# Edits to an antibody Fv against an Actinomycetes transcriptional regulator

Target, a transcriptional regulator from Actinomycetes (possibly one domain): MATDGFDPVIHPPPVLRICAFLEPVREEDFVALRDLLGTSDSTLNHQLETLAAAHYIDQWRFKRMGRNTVRIALSASGRRAFRAHLAALERLVEATPEQRSRNA

Starting Fv, with heavy (HC) and light (LC) chains each numbered sequentially: VH: QVQLVQSGAEVKKPGASVKVSCKASGYISTDDKVHWVRQAPGQGLEWMGNIEFEDGYANYAEKFKNRVTMTRDTSISTAYMELSRLRSDDTAVYYCARTNGKLYKFYWGQGTLVTVSS VL: DIVMTQSPLSLPVTPGEPASISCRSSQNLLDLFGKINLEWYLQKPGQSPQLLIYKVSNRFSGVPDRFSGSGSGTDFTLKISRVEAEDVGVYYCFQSEFEPPTFGQGTKVEIK

Predicted complex (target, then binder):
Amino acid sequence: MATDGFDPVIHPPPVLRICAFLEPVREEDFVALRDLLGTSDSTLNHQLETLAAAHYIDQWRFKRMGRNTVRIALSASGRRAFRAHLAALERLVEATPEQRSRNA
Amino acid sequence: QVQLVQSGAEVKKPGASVKVSCKASGYISTDDKVHWVRQAPGQGLEWMGNIEFEDGYANYAEKFKNRVTMTRDTSISTAYMELSRLRSDDTAVYYCARTNGKLYKFYWGQGTLVTVSS
Amino acid sequence: DIVMTQSPLSLPVTPGEPASISCRSSQNLLDLFGKINLEWYLQKPGQSPQLLIYKVSNRFSGVPDRFSGSGSGTDFTLKISRVEAEDVGVYYCFQSEFEPPTFGQGTKVEIK
Repeated sequence: MATDGFDPVIHPPPVLRICAFLEPVREEDFVALRDLLGTSDSTLNHQLETLAAAHYIDQWRFKRMGRNTVRIALSASGRRAFRAHLAALERLVEATPEQRSRNA
Repeated sequence: QVQLVQSGAEVKKPGASVKVSCKASGYISTDDKVHWVRQAPGQGLEWMGNIEFEDGYANYAEKFKNRVTMTRDTSISTAYMELSRLRSDDTAVYYCARTNGKLYKFYWGQGTLVTVSS
Repeated sequence: DIVMTQSPLSLPVTPGEPASISCRSSQNLLDLFGKINLEWYLQKPGQSPQLLIYKVSNRFSGVPDRFSGSGSGTDFTLKISRVEAEDVGVYYCFQSEFEPPTFGQGTKVEIK
């Protein structure tokens, strides 16, 4: 019951943090996301590839002032999976013996 | 099996507007984008824009940005494209195309001929 | 915008013979993950376009194996190993890596 909606793709802390940064925005630049996370291009790319394999992100490019910019967004399914994962974690916390005792 | 059915052919005068509908039957992924593509007689395919079906966010090609509006009605699985201030060079077949969000593939409507003549 | 340039623009063929269509992009289409969002469509006379190939080389469901796609970076090729009469129509390449997505100008394949 507490594990319904738990997503092992999203749960690892670095991936969870990526989803958390992407959820409140429609899209974000790769470079901005990298800098917000304090990580390297290579590390972020591997983490994003994990999300892409699950179909949880979209990526594309556009040209601005002659430069290519890489954009990342949670897909609709990625947003649903992230929200479901958070709900599953919340249910797990609410089901703890201490939590149930305090709320009962 | 997704099938896309578009509204019928239209004849318009310059300066008028046209609104083309695109109704899907069968299962539709919520990750679906609806693209609008037109084809002038004897010409190639021209992308006009798309709309995210779930939240209604639209992206327009720069050429059409000031004259096109894309909307959708999720309750009847229908997308719409409205082109205003029509000119004779807007005469074309207008297609809707939808992706199944997991497979980067297009399902295409049958096309809607819009003829703009005085 | 990314320009997709097809060659040839007109391709008369004899049934049973091979055919090859080239598509070149104005920018490298390699995405962040080493994949390329390049598709091929066929528009038969009087019909809507239909998807043949996605991600350079993957045949869409129901597409005969005489169709194959290849390429990398900026240069892409669609091959028909043995052309059949039902293969006539206009072939388009299409990129969706860069916004806005863009089509090539089309290659008309017809029986000579």

All structures were predicted, and effects on binding were computed from them rather than measured.

## HC E52→V + LC E99→I

HC E52→V (CDR-H2) + LC E99→I (CDR-L3) underperformed the starting design in silico. The valine gave up a salt bridge to target R26. The isoleucine still lay against target W60 but could not hydrogen-bond to it. Either loss may have mattered, and the start remained the working design.

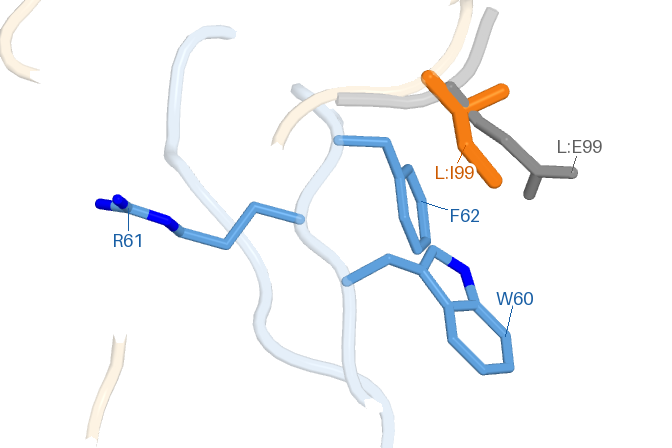
LC E99→I beside target W60, R61 and F62, with the old side chain gray, the new one orange and the target blue. The close-ups each come from a single predicted structure, whose polar contacts are dashed; the discussion ignores those that don't recur across predictions.

## LC E97→I

LC E97→I (CDR-L3) was superior by the score and was carried forward. Glutamate had formed a salt bridge with target R61 and a hydrogen bond with Q59. Isoleucine packed against both and kept the backbone pairing with R61, suggesting that nonpolar contact suits this strand. LC N28 and D31 gained hydrogen bonds to target R61 and Q59, respectively, while HC E52 and LC E99 lost polar contacts.

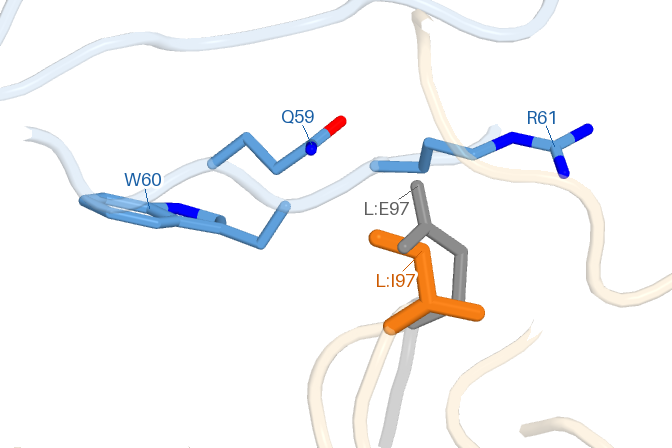
LC E97→I with target Q59, W60 and R61.

## HC D31→Y + HC Y57→S

HC D31→Y (CDR-H1) + HC Y57→S (CDR-H2) was predicted to bind much more weakly than the working design. Aspartate had touched target S77 and paired with R80, and tyrosine had rested on R26. The complex could not be modelled reliably, leaving the effects of lost charge and altered size unresolved.

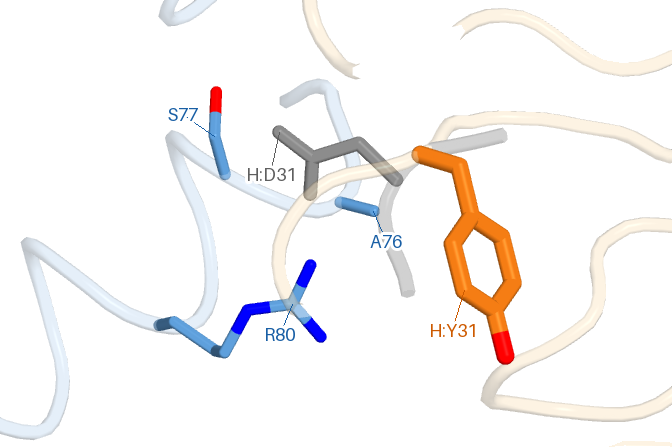
HC D31→Y with target A76, S77 and R80.

## HC E54→R + LC L32→T

With HC E54→R (CDR-H2) + LC L32→T (CDR-L1), the variant was far inferior by the score, and its placement was uncertain. Arginine might be repelled by target R80, the glutamate's former partner. Threonine might be too short to reach target F30 as leucine had.

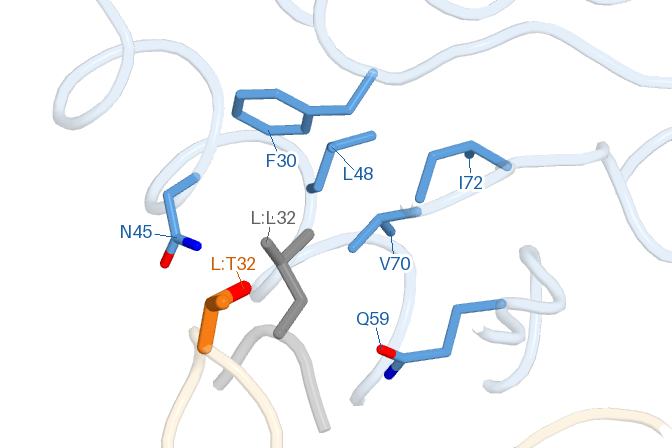
LC L32→T, overlaid on the earlier pose, with target F30, N45 and Q59.

## LC F33→I + LC E99→R

The pair LC F33→I (CDR-L1) + LC E99→R (CDR-L3) underperformed in silico. Phenylalanine had covered target helix residues N45, L48, E49 and A52, whereas isoleucine reached only E49. Arginine preserved the contacts with target W60 and R61. Reduced helix coverage was the likelier cause, although LC N28 also lost a hydrogen bond.

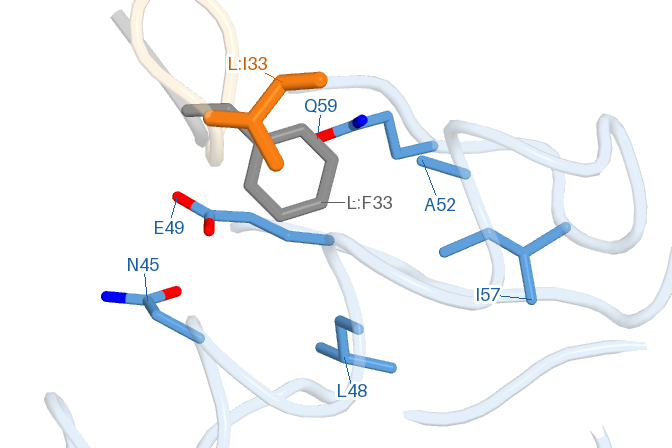
LC F33→I with target N45, L48, E49 and A52.

## HC D55→S + LC F33→Y

For HC D55→S (CDR-H2) + LC F33→Y (CDR-L1), predicted binding was far weaker. No dependable pose emerged. Serine removed the charge that had paired with target R26, and tyrosine added a hydroxyl that may fit poorly near target L48 and A52.

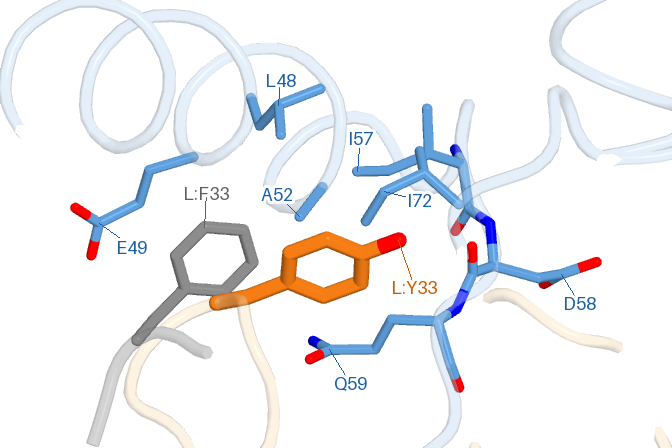
LC F33→Y, superimposed on the earlier pose, with target L48, E49 and A52.

## HC T30→K + LC L32→H

HC T30→K (CDR-H1) + LC L32→H (CDR-L1) underperformed by a wide margin in silico and had no trustworthy placement. Threonine had only grazed target A76 and R80, and lysine may have brought like charges together there. The polar histidine ring may also have been a poor substitute for leucine against target F30.

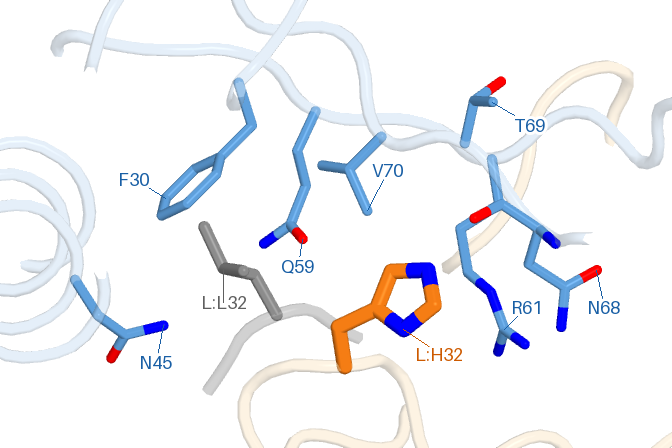
LC L32→H, overlaid on the earlier pose, with target F30, N45 and Q59.

## HC D31→I + HC E54→T

Combining HC D31→I (CDR-H1) + HC E54→T (CDR-H2) gave a variant inferior by the score. Both acids had formed salt bridges with target R80. Isoleucine merely brushed target A76, and threonine made no lasting contact, suggesting that R80 favors an acidic partner.

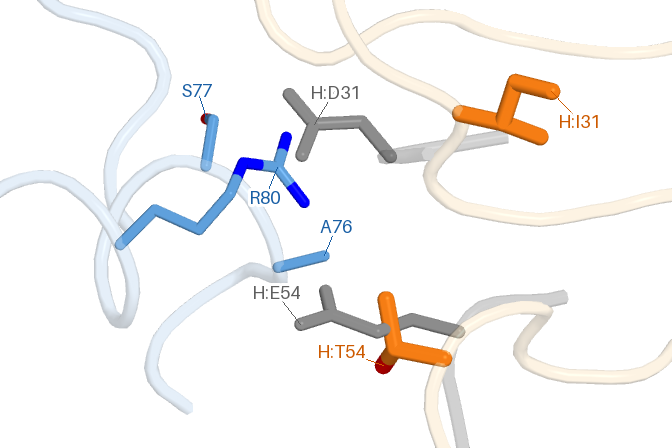
HC D31→I + HC E54→T with target A76, S77 and R80.

## LC L32→N

LC L32→N (CDR-L1) alone was predicted to bind much more weakly, and the model found no convincing pose. Leucine had packed against target F30 while its backbone hydrogen-bonded to N45 and Q59. Asparagine is similar in size but polar, so the site probably needs a hydrophobic side chain. That could also account for the threonine and histidine variants.

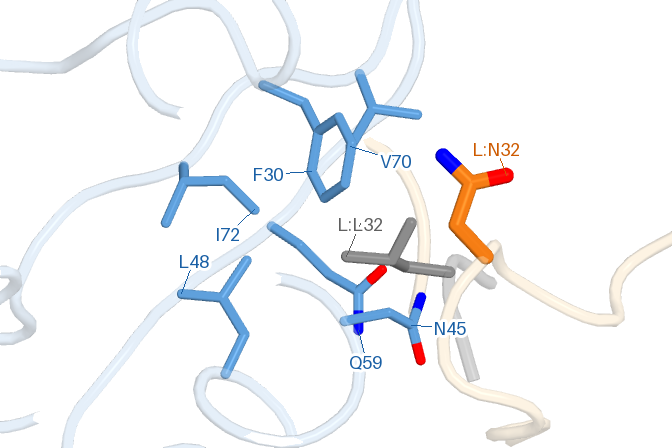
LC L32→N, placed on the earlier pose, with target F30, N45 and L48.

## LC Q27→Y + LC F98→K

LC Q27→Y (CDR-L1) + LC F98→K (CDR-L3) proved far inferior by the score, with an uncertain binding geometry. Glutamine had been marginal to the interface, whereas phenylalanine had lain against target R61 and N68. Exchanging that ring for a positive charge beside R61 was a plausible, though unisolated, cause.

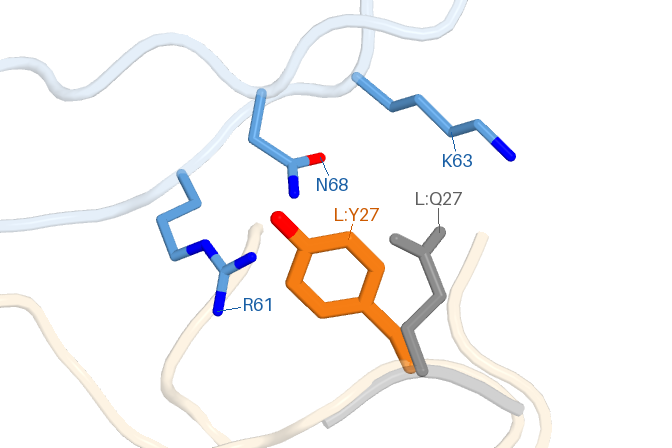
LC Q27→Y, overlaid on the earlier pose, with target R61, K63 and N68.

## LC L30→E

The single edit LC L30→E (CDR-L1) underperformed in silico. The backbone hydrogen bond to target R61 persisted, but glutamate formed no salt bridge, and LC N28 lost its hydrogen bonds to R61. Leucine may help to hold the loop in shape.

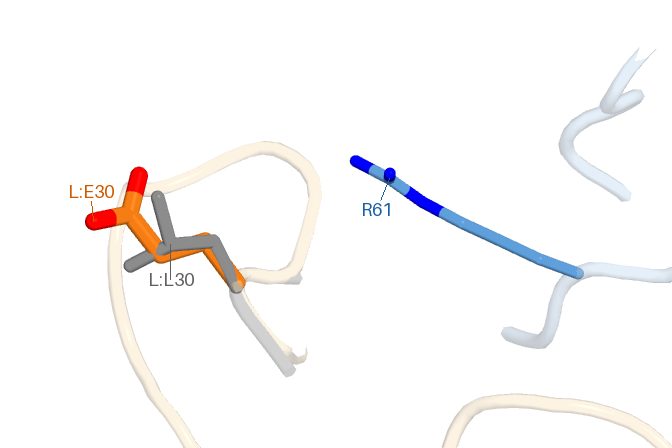
LC L30→E with target R61.

## HC T30→E + LC F98→W

HC T30→E (CDR-H1) + LC F98→W (CDR-L3) was predicted to bind more tightly and became the working design. Where threonine had made little contact, glutamate packed against target A76, S77 and R80 and formed a salt bridge with R80. The larger tryptophan ring kept target R61 and N68 and added F62. Either edit could have contributed. HC E52 and LC E99 also regained their polar contacts, while HC K33 and LC N28 lost theirs.

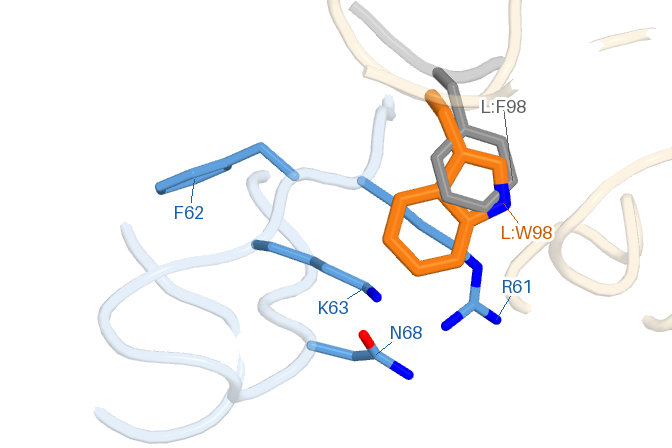
LC F98→W with target R61, F62 and N68.

## HC D31→L + HC Y57→Q

In silico, HC D31→L (CDR-H1) + HC Y57→Q (CDR-H2) greatly underperformed the new working design. Leucine could not reproduce the aspartate's hydrogen bonds to target A76 and S77, and neighboring HC E30 lost its packing on both. Glutamine still touched target R26 and added a hydrogen bond, making position 31 the stronger suspect.

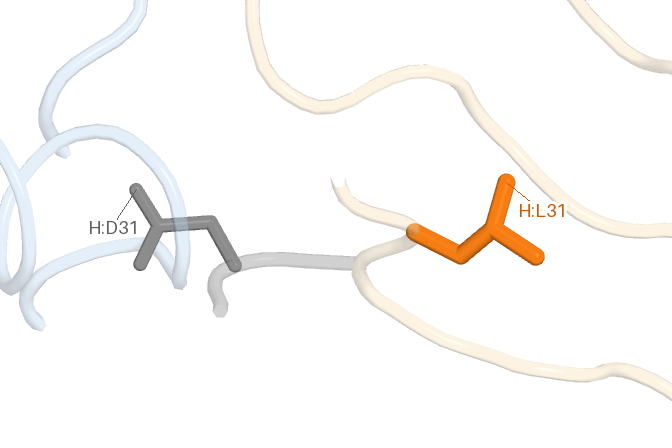
HC D31→L, with the old binder laid onto the new pose and no target residue near enough to draw.

## HC K102→H + LC D31→Q

HC K102→H (CDR-H3) + LC D31→Q (CDR-L1) was markedly inferior by the score. Histidine stayed against target H55 but lacked the lysine's salt bridge to D58. Glutamine touched target Q59 without the aspartate's hydrogen bond, and LC L32 lost its hold on target N45. The damage may have arisen at either site.

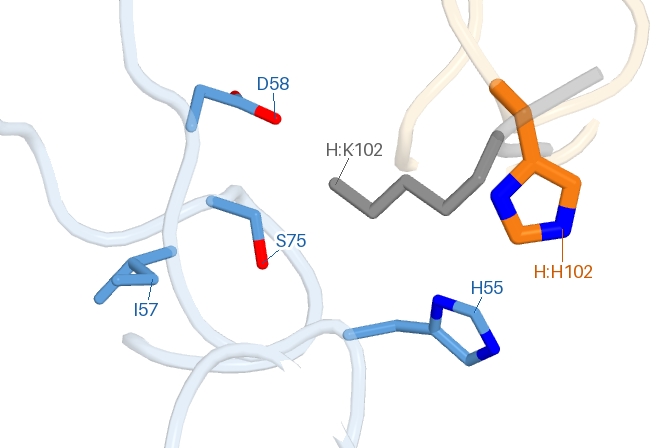
HC K102→H with target H55 and D58.

## HC D55→L + LC E99→R

HC D55→L (CDR-H2) + LC E99→R (CDR-L3) outperformed the working design in silico and replaced it. Leucine traded a salt bridge to target R26 for packing on A76 and R79. Arginine kept the W60 packing and R61 backbone pairing but lost the hydrogen bond to W60. HC A58 gained a backbone hydrogen bond to target R26, and HC K33 paired with target D58, although HC E52 left R26 and sat near that same acid. The new leucine packing may explain the gain, but neither edit was tested alone.

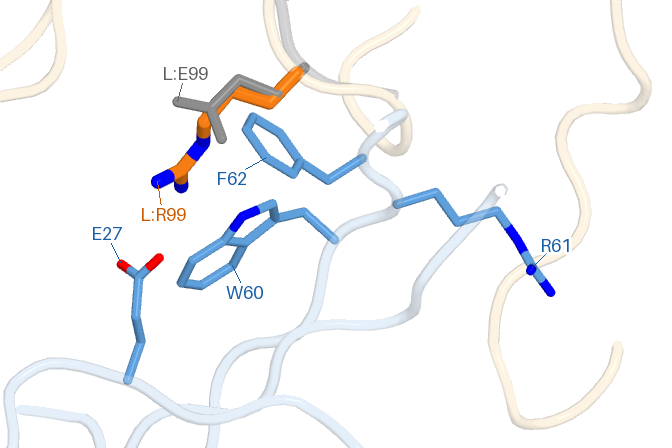
LC E99→R with target E27, W60 and R61.

## HC Y57→R + LC F60→Y

With HC Y57→R (CDR-H2) + LC F60→Y (CDR-L2), predicted binding was essentially unchanged, and the working design was kept. Arginine, like tyrosine, lay against target R26. Its added hydrogen bond to that residue's backbone may have been offset by repulsion from target R79. LC position 60 made no consistent contact in either form.

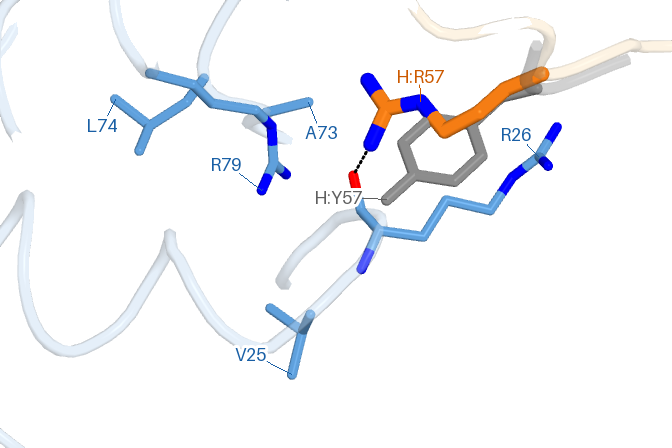
HC Y57→R with target R26 and R79.

## The resulting design and what the predictions favor

The best design carried HC T30→E + HC D55→L + LC E97→I + LC F98→W + LC E99→R. It was far superior to the start by the score, and its interface was predicted with confidence.

Final sequence: VH: QVQLVQSGAEVKKPGASVKVSCKASGYISEDDKVHWVRQAPGQGLEWMGNIEFELGYANYAEKFKNRVTMTRDTSISTAYMELSRLRSDDTAVYYCARTNGKLYKFYWGQGTLVTVSS VL: DIVMTQSPLSLPVTPGEPASISCRSSQNLLDLFGKINLEWYLQKPGQSPQLLIYKVSNRFSGVPDRFSGSGSGTDFTLKISRVEAEDVGVYYCFQSIWRPPTFGQGTKVEIK

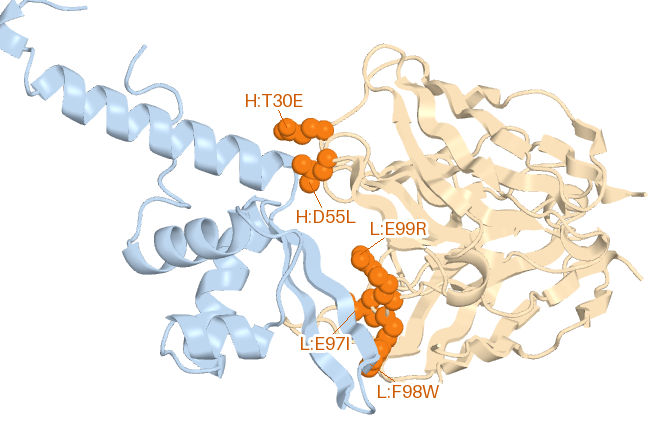
The whole final complex, with the target pale blue, the binder pale orange and side chains differing from the start as orange spheres.

On the light chain, the predictions favor hydrophobic side chains supported by backbone hydrogen bonds. Target F30 and the N45–A52 helix face suit LC L32 and F33. The Q59–F62 strand suits nonpolar LC I97 and a large aromatic at LC 98, with the backbones of LC 97 and 99 paired to target R61 and LC D31 hydrogen-bonded to target Q59.

On the heavy chain, they favor acids at HC 30 and 31 facing target A76, S77 and R80, leucine at HC 55 against A76 and R79, and lysines at HC 33 and 102 near target D58 and H55. Target R26 accepted packing and hydrogen bonds without a salt bridge.

The clearest changes to avoid, each isolated by a single edit, are asparagine at LC 32 and glutamate at LC 30. Paired edits also argue, less directly, against replacing LC F33, removing HC D31, or placing positive charge opposite target R80 or at LC 98.